The target is an HNH endonuclease family protein from Streptomyces, possibly a single domain of it.

Target sequence: MTQDGQCRATVGSWRSAYDGAVLDAASKVDIDHVVPLKEAWRSGASQWTTADRRAFANDLAHSQLIAVSAHSNRAKSDRDPSDWQPDLASYRCTYARAWISVKHAYALTTDEEERAALTGMLATCA

Starting nanobody (VHH) sequence: QVQLQESGGGLVQAGGSLRLSCAASGSLSSLNTMGWYRQAPGKQREFVAISGSVRNNYAGSVKGRFTISRDNAKNTVYLQMNSLEPEDTAVYYCNVDDGLVQYWGQGTQVTVSA

Predicted starting complex, target first:
């Protein structure tokens, strides 16, 4: 798996970055917002226009959108790294970098528990 | 280690303007935000504005009156404060956040008189 966390499905199957599952149908794949919309709301997006929030939700340029198993996406829900991390340990470095990059690009705030969790995940970036 | 040097605070009458600046030096990662928080007497420190690469973000109470800007070449963030009101009176703190660690300035006093 590359540093950008690009785990892409082959023709007729998809590999989920969060849990490593190989999925054989599009109905088993969700598009996840790495930084959930509710988390963005809590960390600064409540003051944005609807158009700005839509742009955040659809941003393909900052690793915000990733195709993952519906199972792992449902487990993640709106949680931050202190409450949920990818089951696939080898993806945690990439996940933490994506989280930080999105929050920095959009000037969103982080709290202490979130920072502690991110520090732990970045330690795996050997 | 990151060191922050703030300037620009002072006393101003309501309706006036001030410009704060904060220069960062030391070992600063390329992935960071710079911003401003404030703390009025007897209150908790609150978010004012943060500069990001895609967009800036403002507290609702200052949106439209305050403008944050950043000069990446100088690692300096600015806060232009217009239409100041007495409730803007506070110590304003510069913040740099690299996602893991927050760095804080010593703070600069802004006092807005009626």
């Amino acid at each position: 798996m590359t540093q950008d966390g690009q785990c892409r499905a082959t023709v007729g199957s998809w590999r989920s970055a969060y849990d490593g599952a190989v999925l054989d149908a599009a109905s088993k794949v969700d598009i996840d917002h790495v930084v959930p919309l509710k988390e963005a709301w809590r960390s600064g997006a409540s003051q944005w226009t609807t158009a700005d929030r839509r742009a955040f939700a659809n941003d393909l340029a900052h690793s915000q959108l990733i195709a993952v198993s519906a199972h792992s996406n449902r487990a993640k829900s709106d949680r931050d790294p202190s409450d949920w991390q990818p089951d696939l340990a080898s993806y945690r470095c990439t996940y933490a970098r994506a989280w930080i990059s999105v929050k920095h690009a959009y000037a969103l705030t982080t709290d202490e528990e979130e920072r502690a969790a991110l520090t732990g995940m970045l330690a795996t970036c050997a | 280690q990151v060191q922050l040097q703030e300037s620009g605070g002072g006393l101003v009458q309501a309706g006036g303007s001030l410009r704060l600046s904060c220069a960062a030096s030391g070992s600063l990662s390329s992935l960071n935000t710079m911003g401003w928080y404030r703390q009025a007497p007897g209150k908790q420190r609150e978010f004012v504005a943060i500069s990001g690469s895609v967009r800036n973000n403002y507290a609702g109470s200052v949106k439209g009156r305050f403008t944050i800007s950043r000069d990446n070449a100088k690692n300096t963030v600015y806060l232009q404060m217009n239409s100041l009101e007495p409730e803007d009176t506070a110590v304003y703190y510069c913040n740099v956040d690299d996602g893991l660690v927050q760095y804080w300035g010593q703070g600069t006093q802004v006092t807005v008189s009626a």

All structures and effects on binding described here are computed by a model rather than measured.

The first trial makes the substitution p.Ser53Thr in the binder's CDR2 (residues are numbered sequentially along each chain). Ser53 forms a backbone-to-backbone hydrogen bond with target Ala105. Predicted binding is essentially unchanged, and the starting design remains the running best. Threonine keeps the bond, as is reasonable for an interaction that uses no side-chain atoms, although a hydrogen bond from the backbone of binder Gly99 to target His104 is lost.

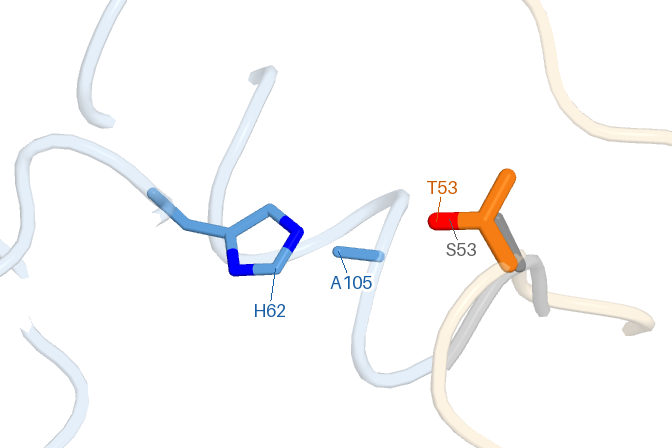
The substitution p.Ser53Thr is shown with the old side chain in gray, the new one in orange, and target His62 and Ala105 in blue. In every panel, a dashed line is a polar contact in that particular model; the text goes by what most predictions agree on, which may be fewer bonds.

The second trial combines p.Leu31Met and p.Asn32Phe in CDR1. Leu31 rests against target His104, which Asn32 only grazes. The pair is favored by the calculation and enters the running best. Met31 reaches target Ser101 as well as His104, and the backbone of Phe32 hydrogen-bonds to His104. Elsewhere, binder Leu100 gains contact with target Ile100, while binder Gly99 loses its bond to His104. A closer fit along this target helix may explain the gain, but neither substitution can be credited alone.

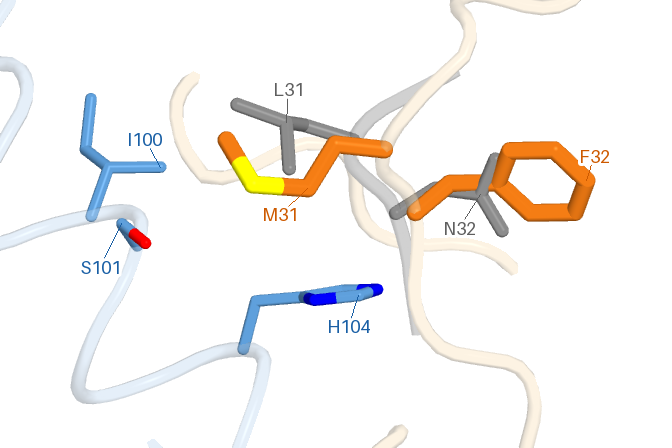
The substitutions p.Leu31Met and p.Asn32Phe are shown with target Ile100, Ser101 and His104.

Next comes p.Asn57Asp in CDR2. Asn57 lies against target Trp48 and Ala107, and hydrogen-bonds to Trp48 and to the backbone of Tyr106 and Ala107. Predicted binding is greatly reduced, so Asn57 stays. The model cannot place the variant on the target with confidence. Asparagine's amide both donates and accepts hydrogen bonds, whereas aspartate's carboxylate only accepts them, so the substitution probably breaks the network and leaves a charge poorly satisfied.

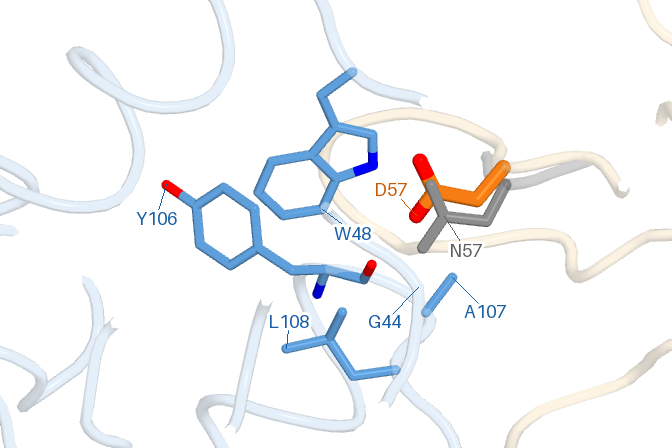
The p.Asn57Asp variant is overlaid on the earlier pose, beside target Trp48, Tyr106 and Ala107.

The fourth trial, p.Arg55Ser, alters a CDR2 residue that contacts target Trp48 and Tyr106, forms a salt bridge with target Asp52, and shares a backbone hydrogen bond with target Ala105. The substitution is disfavored by the calculation and is not kept. Ser55 finds no consistent partner, the binder shifts, and its Leu100 loses contact with target Ile100. Serine is probably too short to reach the surface that helps hold this loop in place.

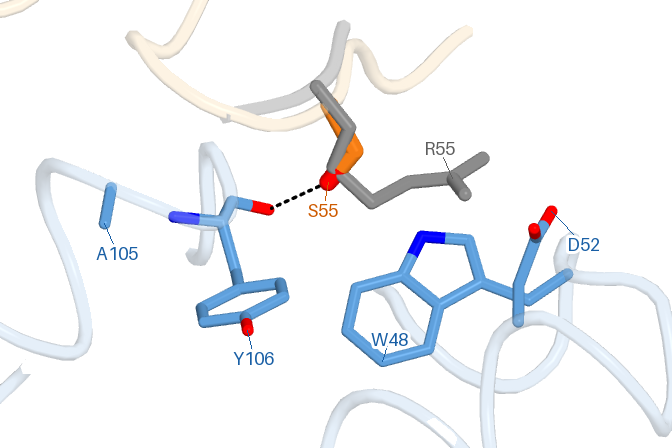
The site of p.Arg55Ser is shown with target Trp48, Asp52, Ala105 and Tyr106.

With p.Arg55Ala, the same arginine, lying against target Trp48, Asp52 and Tyr106, is cut back to a methyl group. Predicted binding is sharply reduced, and arginine is retained. No reliable pose emerges. Lost side-chain contact is again a likely cause, although the contacts do not explain why alanine fares worse than serine.

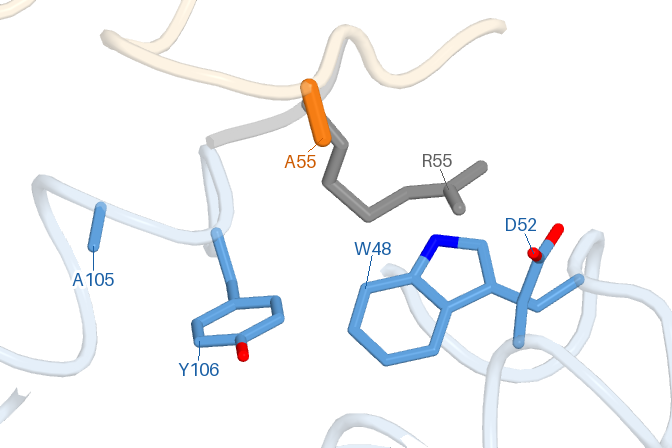
The p.Arg55Ala variant is laid onto the earlier pose, with target Trp48, Asp52, Ala105 and Tyr106.

The sixth trial introduces p.Gly99Leu in CDR3, where glycine makes only glancing contact with target Ile100, Arg115 and Leu118. Predicted binding is improved, and Leu99 joins Met31 and Phe32 in the running best. The leucine settles against target Ile100, Lys103, His104, Thr109 and Thr110, and its backbone hydrogen-bonds to Thr110. It appears to fill space that glycine leaves empty. Even polar residues such as lysine and threonine offer carbon surfaces that a hydrophobic side chain can cover.

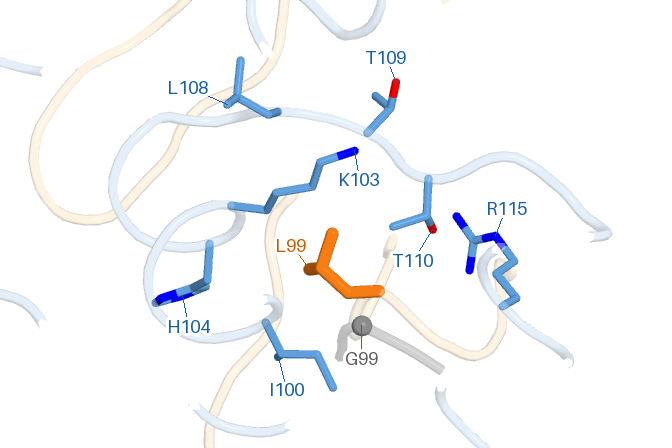
The substitution p.Gly99Leu is shown among target Ile100, Lys103, His104, Thr109 and Thr110.

At the neighboring position, p.Leu100Glu replaces a binder side chain that sits on target Ile100, Leu118 and Leu122. The calculation strongly disfavors it, and the running best stands. The variant has no dependable placement. A carboxylate is costly to remove from water, and these three aliphatic residues offer no polar partner in return, which probably accounts for the result.

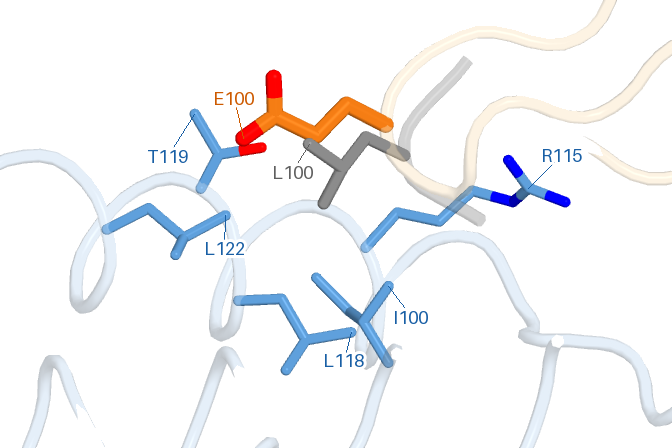
The p.Leu100Glu variant is superimposed on the earlier pose, near target Ile100, Arg115, Leu118 and Leu122.

The eighth trial is p.Gly52Asn in CDR2. Gly52 lightly brushes target His104, Ala105 and Ala107. This substitution is favored by the calculation and is carried forward. Asn52 hydrogen-bonds to the backbone of target His104 and Ala105 and lies against His104 and Ala107. Backbone carbonyls at the end of a helix often lack partners, so an amide plausibly suits this spot.

The surrounding contacts also change, and may contribute. Binder Phe47, Asn57 and Lys63 gain contact with target Thr109, Gly44 and Gln47, respectively. Binder Thr33 loosens from target His104, and binder Ser53 and Val54 give up their backbone bonds to target Ala105.

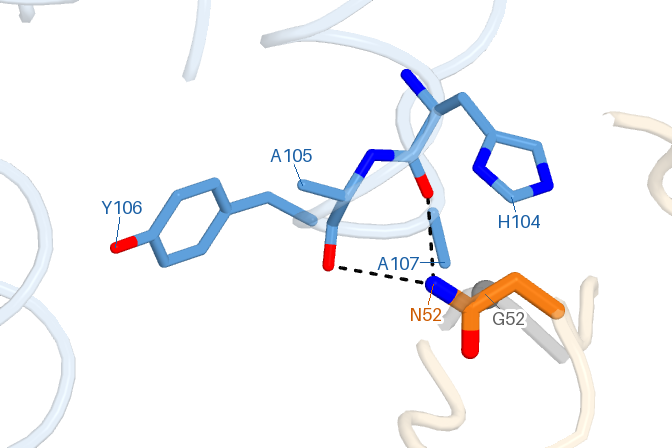
The substitution p.Gly52Asn is shown with target His104, Ala105, Tyr106 and Ala107.

In the ninth trial, p.Phe32Tyr adds a hydroxyl to the CDR1 residue whose backbone bonds to target His104. Predicted binding is about the same, so Phe32 remains. Tyrosine preserves the backbone bond, and binder Phe47 picks up a contact with target Gly44. The position seems to accommodate either aromatic ring, with no evident benefit from the hydroxyl.

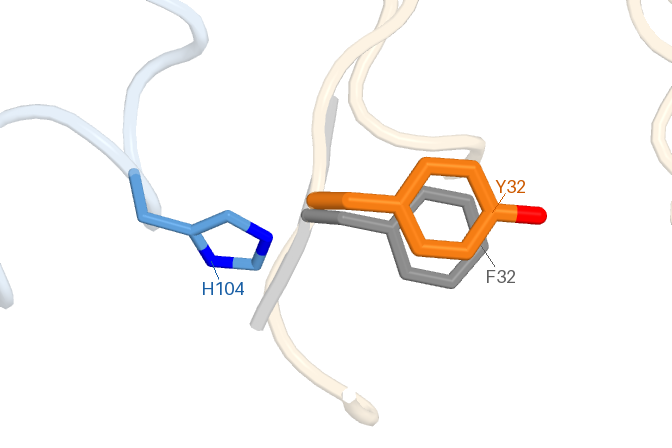
The substitution p.Phe32Tyr is shown beside target His104.

The tenth trial, p.Asp97Ala, removes a CDR3 carboxylate that has only marginal contact with target Thr110 and Arg115 in the running best. Predicted binding is greatly reduced, and the substitution is dropped. The model finds no convincing pose, a result those slight contacts do not explain. Asp97 does form a salt bridge with target Arg115 in the starting design, so it may still supply electrostatic attraction, or it may help shape CDR3.

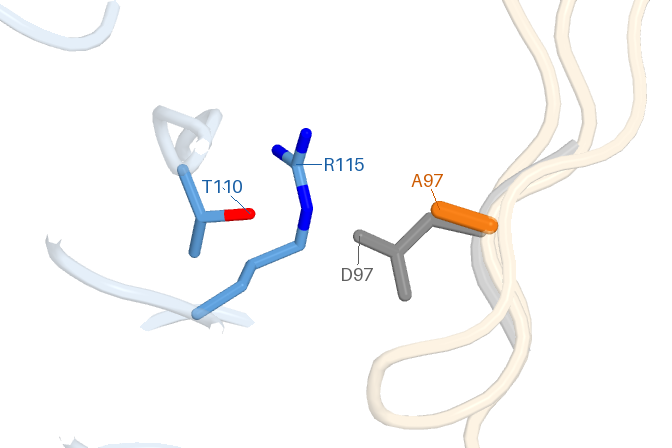
The p.Asp97Ala variant is overlaid on the earlier pose, next to target Thr110 and Arg115.

The substitution p.Thr33Gly removes a CDR1 side chain that now only skims target His104. It is heavily disfavored by the calculation, and Thr33 is kept. Gly33 makes no stable contact with the target. Binder Phe32 loses its bond to His104, and binder Asn52 loses both its packing on His104 and its bond to target Ala105. Contacts gained by binder Leu99 with target Ile100, Lys103 and His104 do not compensate. Threonine may brace the neighboring residues in a way that flexible glycine cannot.

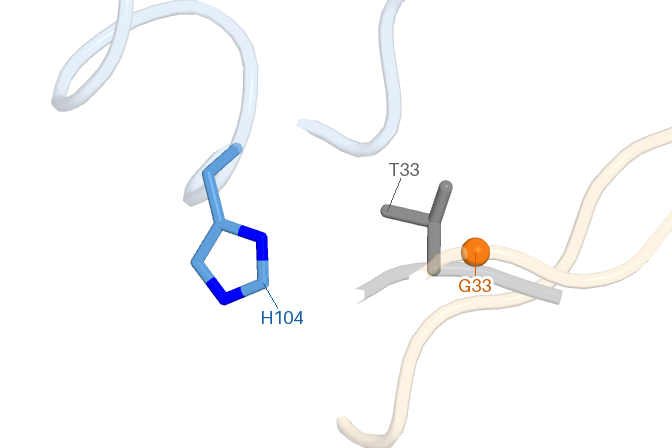
The site of p.Thr33Gly is shown with target His104.

The twelfth trial makes p.Asn57Glu. In the running best, Asn57 touches target Gly44 and Trp48 and hydrogen-bonds to Trp48 and the backbone of Tyr106 and Ala107. Predicted binding is reduced by a wide margin, leaving the running best as it is. The variant cannot be positioned reliably. Glutamate, like aspartate, is charged and lacks a side-chain donor, and their similar outcomes suggest that an acid suits this site poorly at either length.

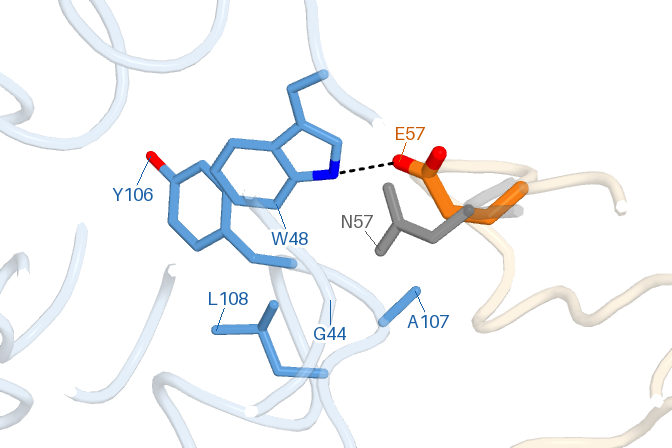
The substitution p.Asn57Glu is shown with target Gly44, Trp48, Tyr106 and Ala107.

Next, p.Asn52Asp changes the binder residue that bonds to the backbone of target His104 and Ala105 and rests on His104 and Ala107. The calculation strongly disfavors the change, so Asn52 stays. No trustworthy pose is obtained. Since the two side chains are nearly identical in shape, the likely cause is chemical: a negative charge replaces a hydrogen-bond donor near the target's carbonyl oxygens.

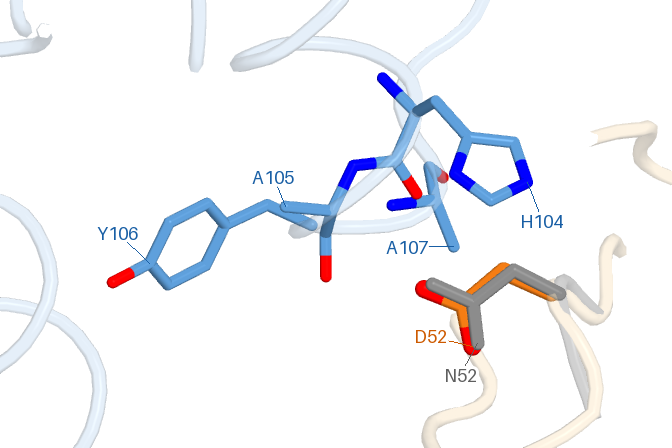
The p.Asn52Asp variant is laid onto the earlier pose, with target His104, Ala105 and Ala107.

The fourteenth trial, p.Phe32Leu, puts an aliphatic side chain on the residue whose backbone bonds to target His104. Predicted binding is much reduced, and phenylalanine is retained. Leu32 hardly reaches His104, which bonds to the backbone of binder Met31 instead. Binder Asn52 loses its packing on His104 and binder Leu100 its contact with target Arg115, although binder Leu99 gains contact with target Ile100 and Lys103. Because tyrosine is tolerated here, an aromatic ring may support the loop conformation that presents the backbone to the target.

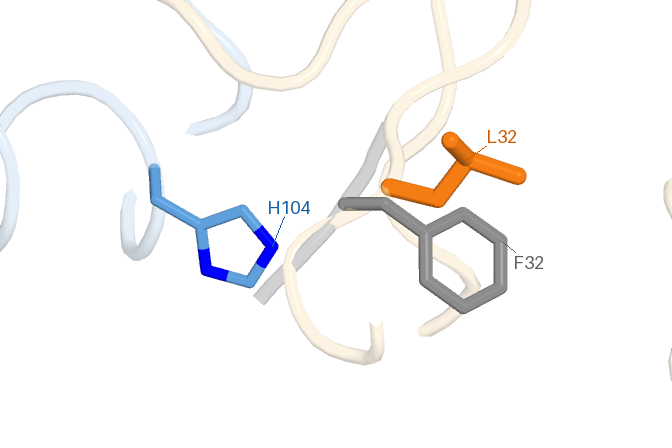
The substitution p.Phe32Leu is shown next to target His104.

With p.Asn52Phe, an aromatic ring replaces the binder amide that bonds to the backbone of target His104 and Ala105. This variant is strongly disfavored by the calculation and is set aside. Its position on the target is uncertain. The ring cannot make the amide's hydrogen bonds, and since glycine is accommodated here in earlier designs, excess bulk probably adds to the penalty.

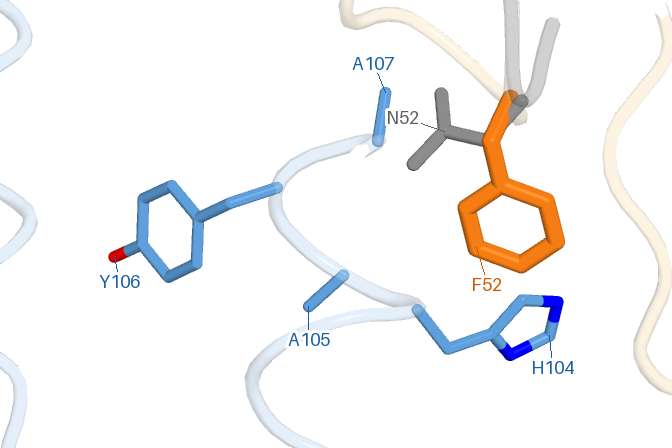
The substitution p.Asn52Phe is shown with target His104, Ala105, Tyr106 and Ala107.

The sixteenth trial is p.Arg55His. At this stage Arg55 hydrogen-bonds to the backbone of target Ala105 and leans on Tyr106, without its earlier salt bridge. Predicted binding is practically unchanged, and the running best keeps arginine. Histidine loses the hydrogen bond but maintains contact with Tyr106. Taken with serine and alanine, which are tested on an earlier design, this suggests that enough bulk to reach Tyr106 matters more than a positive charge.

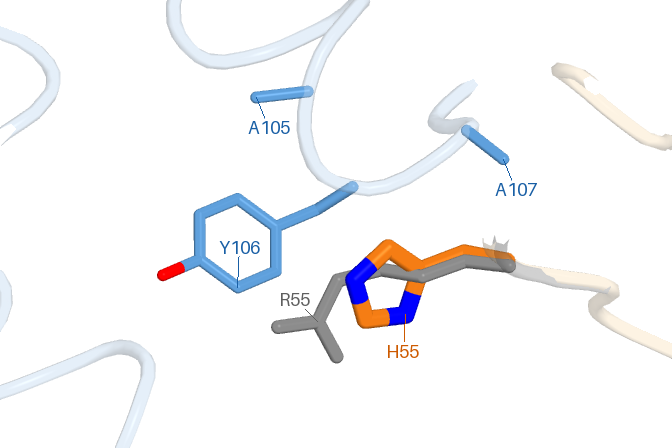
The substitution p.Arg55His is shown beside target Ala105, Tyr106 and Ala107.

The substitution p.Leu100Ile exchanges one isomer for another at a binder position now in contact with target Ile100, Arg115 and Leu118. Predicted binding is reduced, so leucine stays. The new isoleucine touches target Ile100, Leu118 and Leu122 but no longer lies against Arg115, and binder Leu99 gains contact with target Ile100, Lys103 and His104. These contacts do not clearly explain the decline. Branching closer to the backbone may fit the surface or the loop less well.

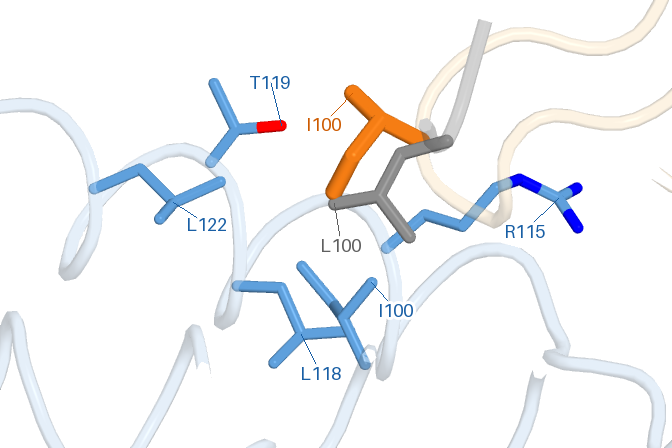
The binder substitution p.Leu100Ile is shown with target Ile100, Arg115, Leu118 and Leu122.

The eighteenth trial, p.Leu100Lys, replaces the same leucine, seated on target Ile100, Arg115 and Leu118, with a long basic side chain. The calculation disfavors it by a large margin, and it is not adopted. The model settles on no credible pose. Lysine would bring a charge to a largely hydrophobic patch, and target Arg115 may repel it. With glutamate also disfavored, the site appears to tolerate neither sign of charge.

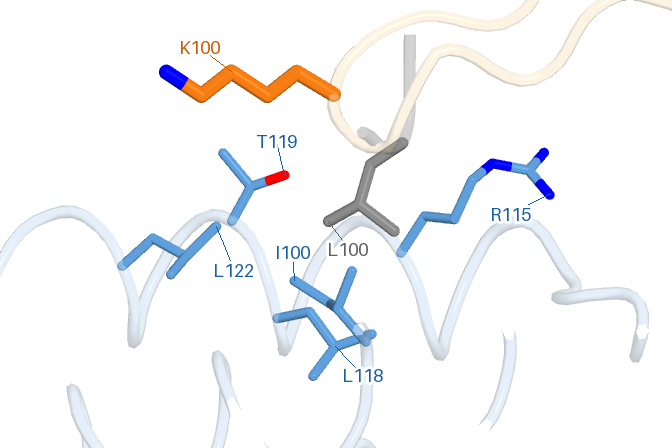
The p.Leu100Lys variant is superimposed on the earlier pose, near target Ile100, Arg115, Leu118 and Leu122.

The best design overall carries p.Leu31Met, p.Asn32Phe, p.Gly52Asn and p.Gly99Leu. Its predicted binding is greatly improved over the start, and its interface is modelled with moderate confidence.

Final sequence: QVQLQESGGGLVQAGGSLRLSCAASGSLSSMFTMGWYRQAPGKQREFVAISNSVRNNYAGSVKGRFTISRDNAKNTVYLQMNSLEPEDTAVYYCNVDDLLVQYWGQGTQVTVSA

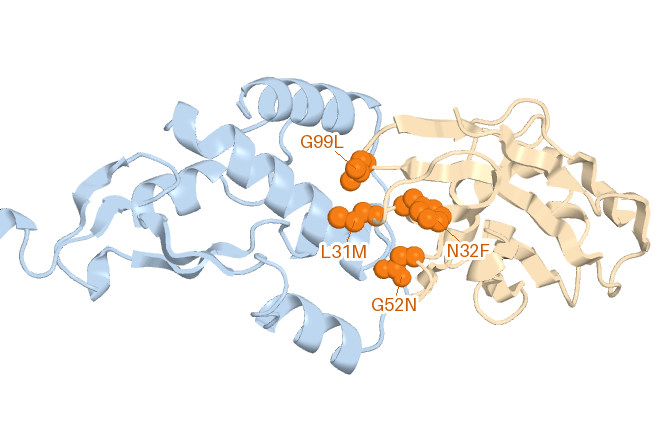
The whole final complex is shown with the target in pale blue, the binder in pale orange, and the side chains that differ from the start as orange spheres.

Against this target, the predictions favor a binder that pairs neutral hydrogen-bonding groups in CDR2 with hydrophobic side chains in CDR3. Asparagines at binder positions 52 and 57 engage the target backbone from His104 to Ala107, with Asn57 also bonding to target Trp48. Binder position 55 appears to need a side chain large enough to reach target Tyr106, such as arginine or histidine. Leucine is the best residue tried at binder position 100, facing target Ile100, Arg115 and Leu118. It is also preferred to glycine at position 99, although the contacts it first makes there are not a steady feature of the final model. Around target His104, the favored CDR1 has Met31 together with phenylalanine or tyrosine at position 32.

The predictions argue against acids at binder positions 52 and 57, a bulky ring at 52, small side chains at 55, leucine at 32, and either charge or, less severely, isoleucine at 100. They also favor keeping binder Thr33 and Asp97, whose replacement by glycine and alanine, respectively, greatly reduces predicted binding even though both scarcely touch the target.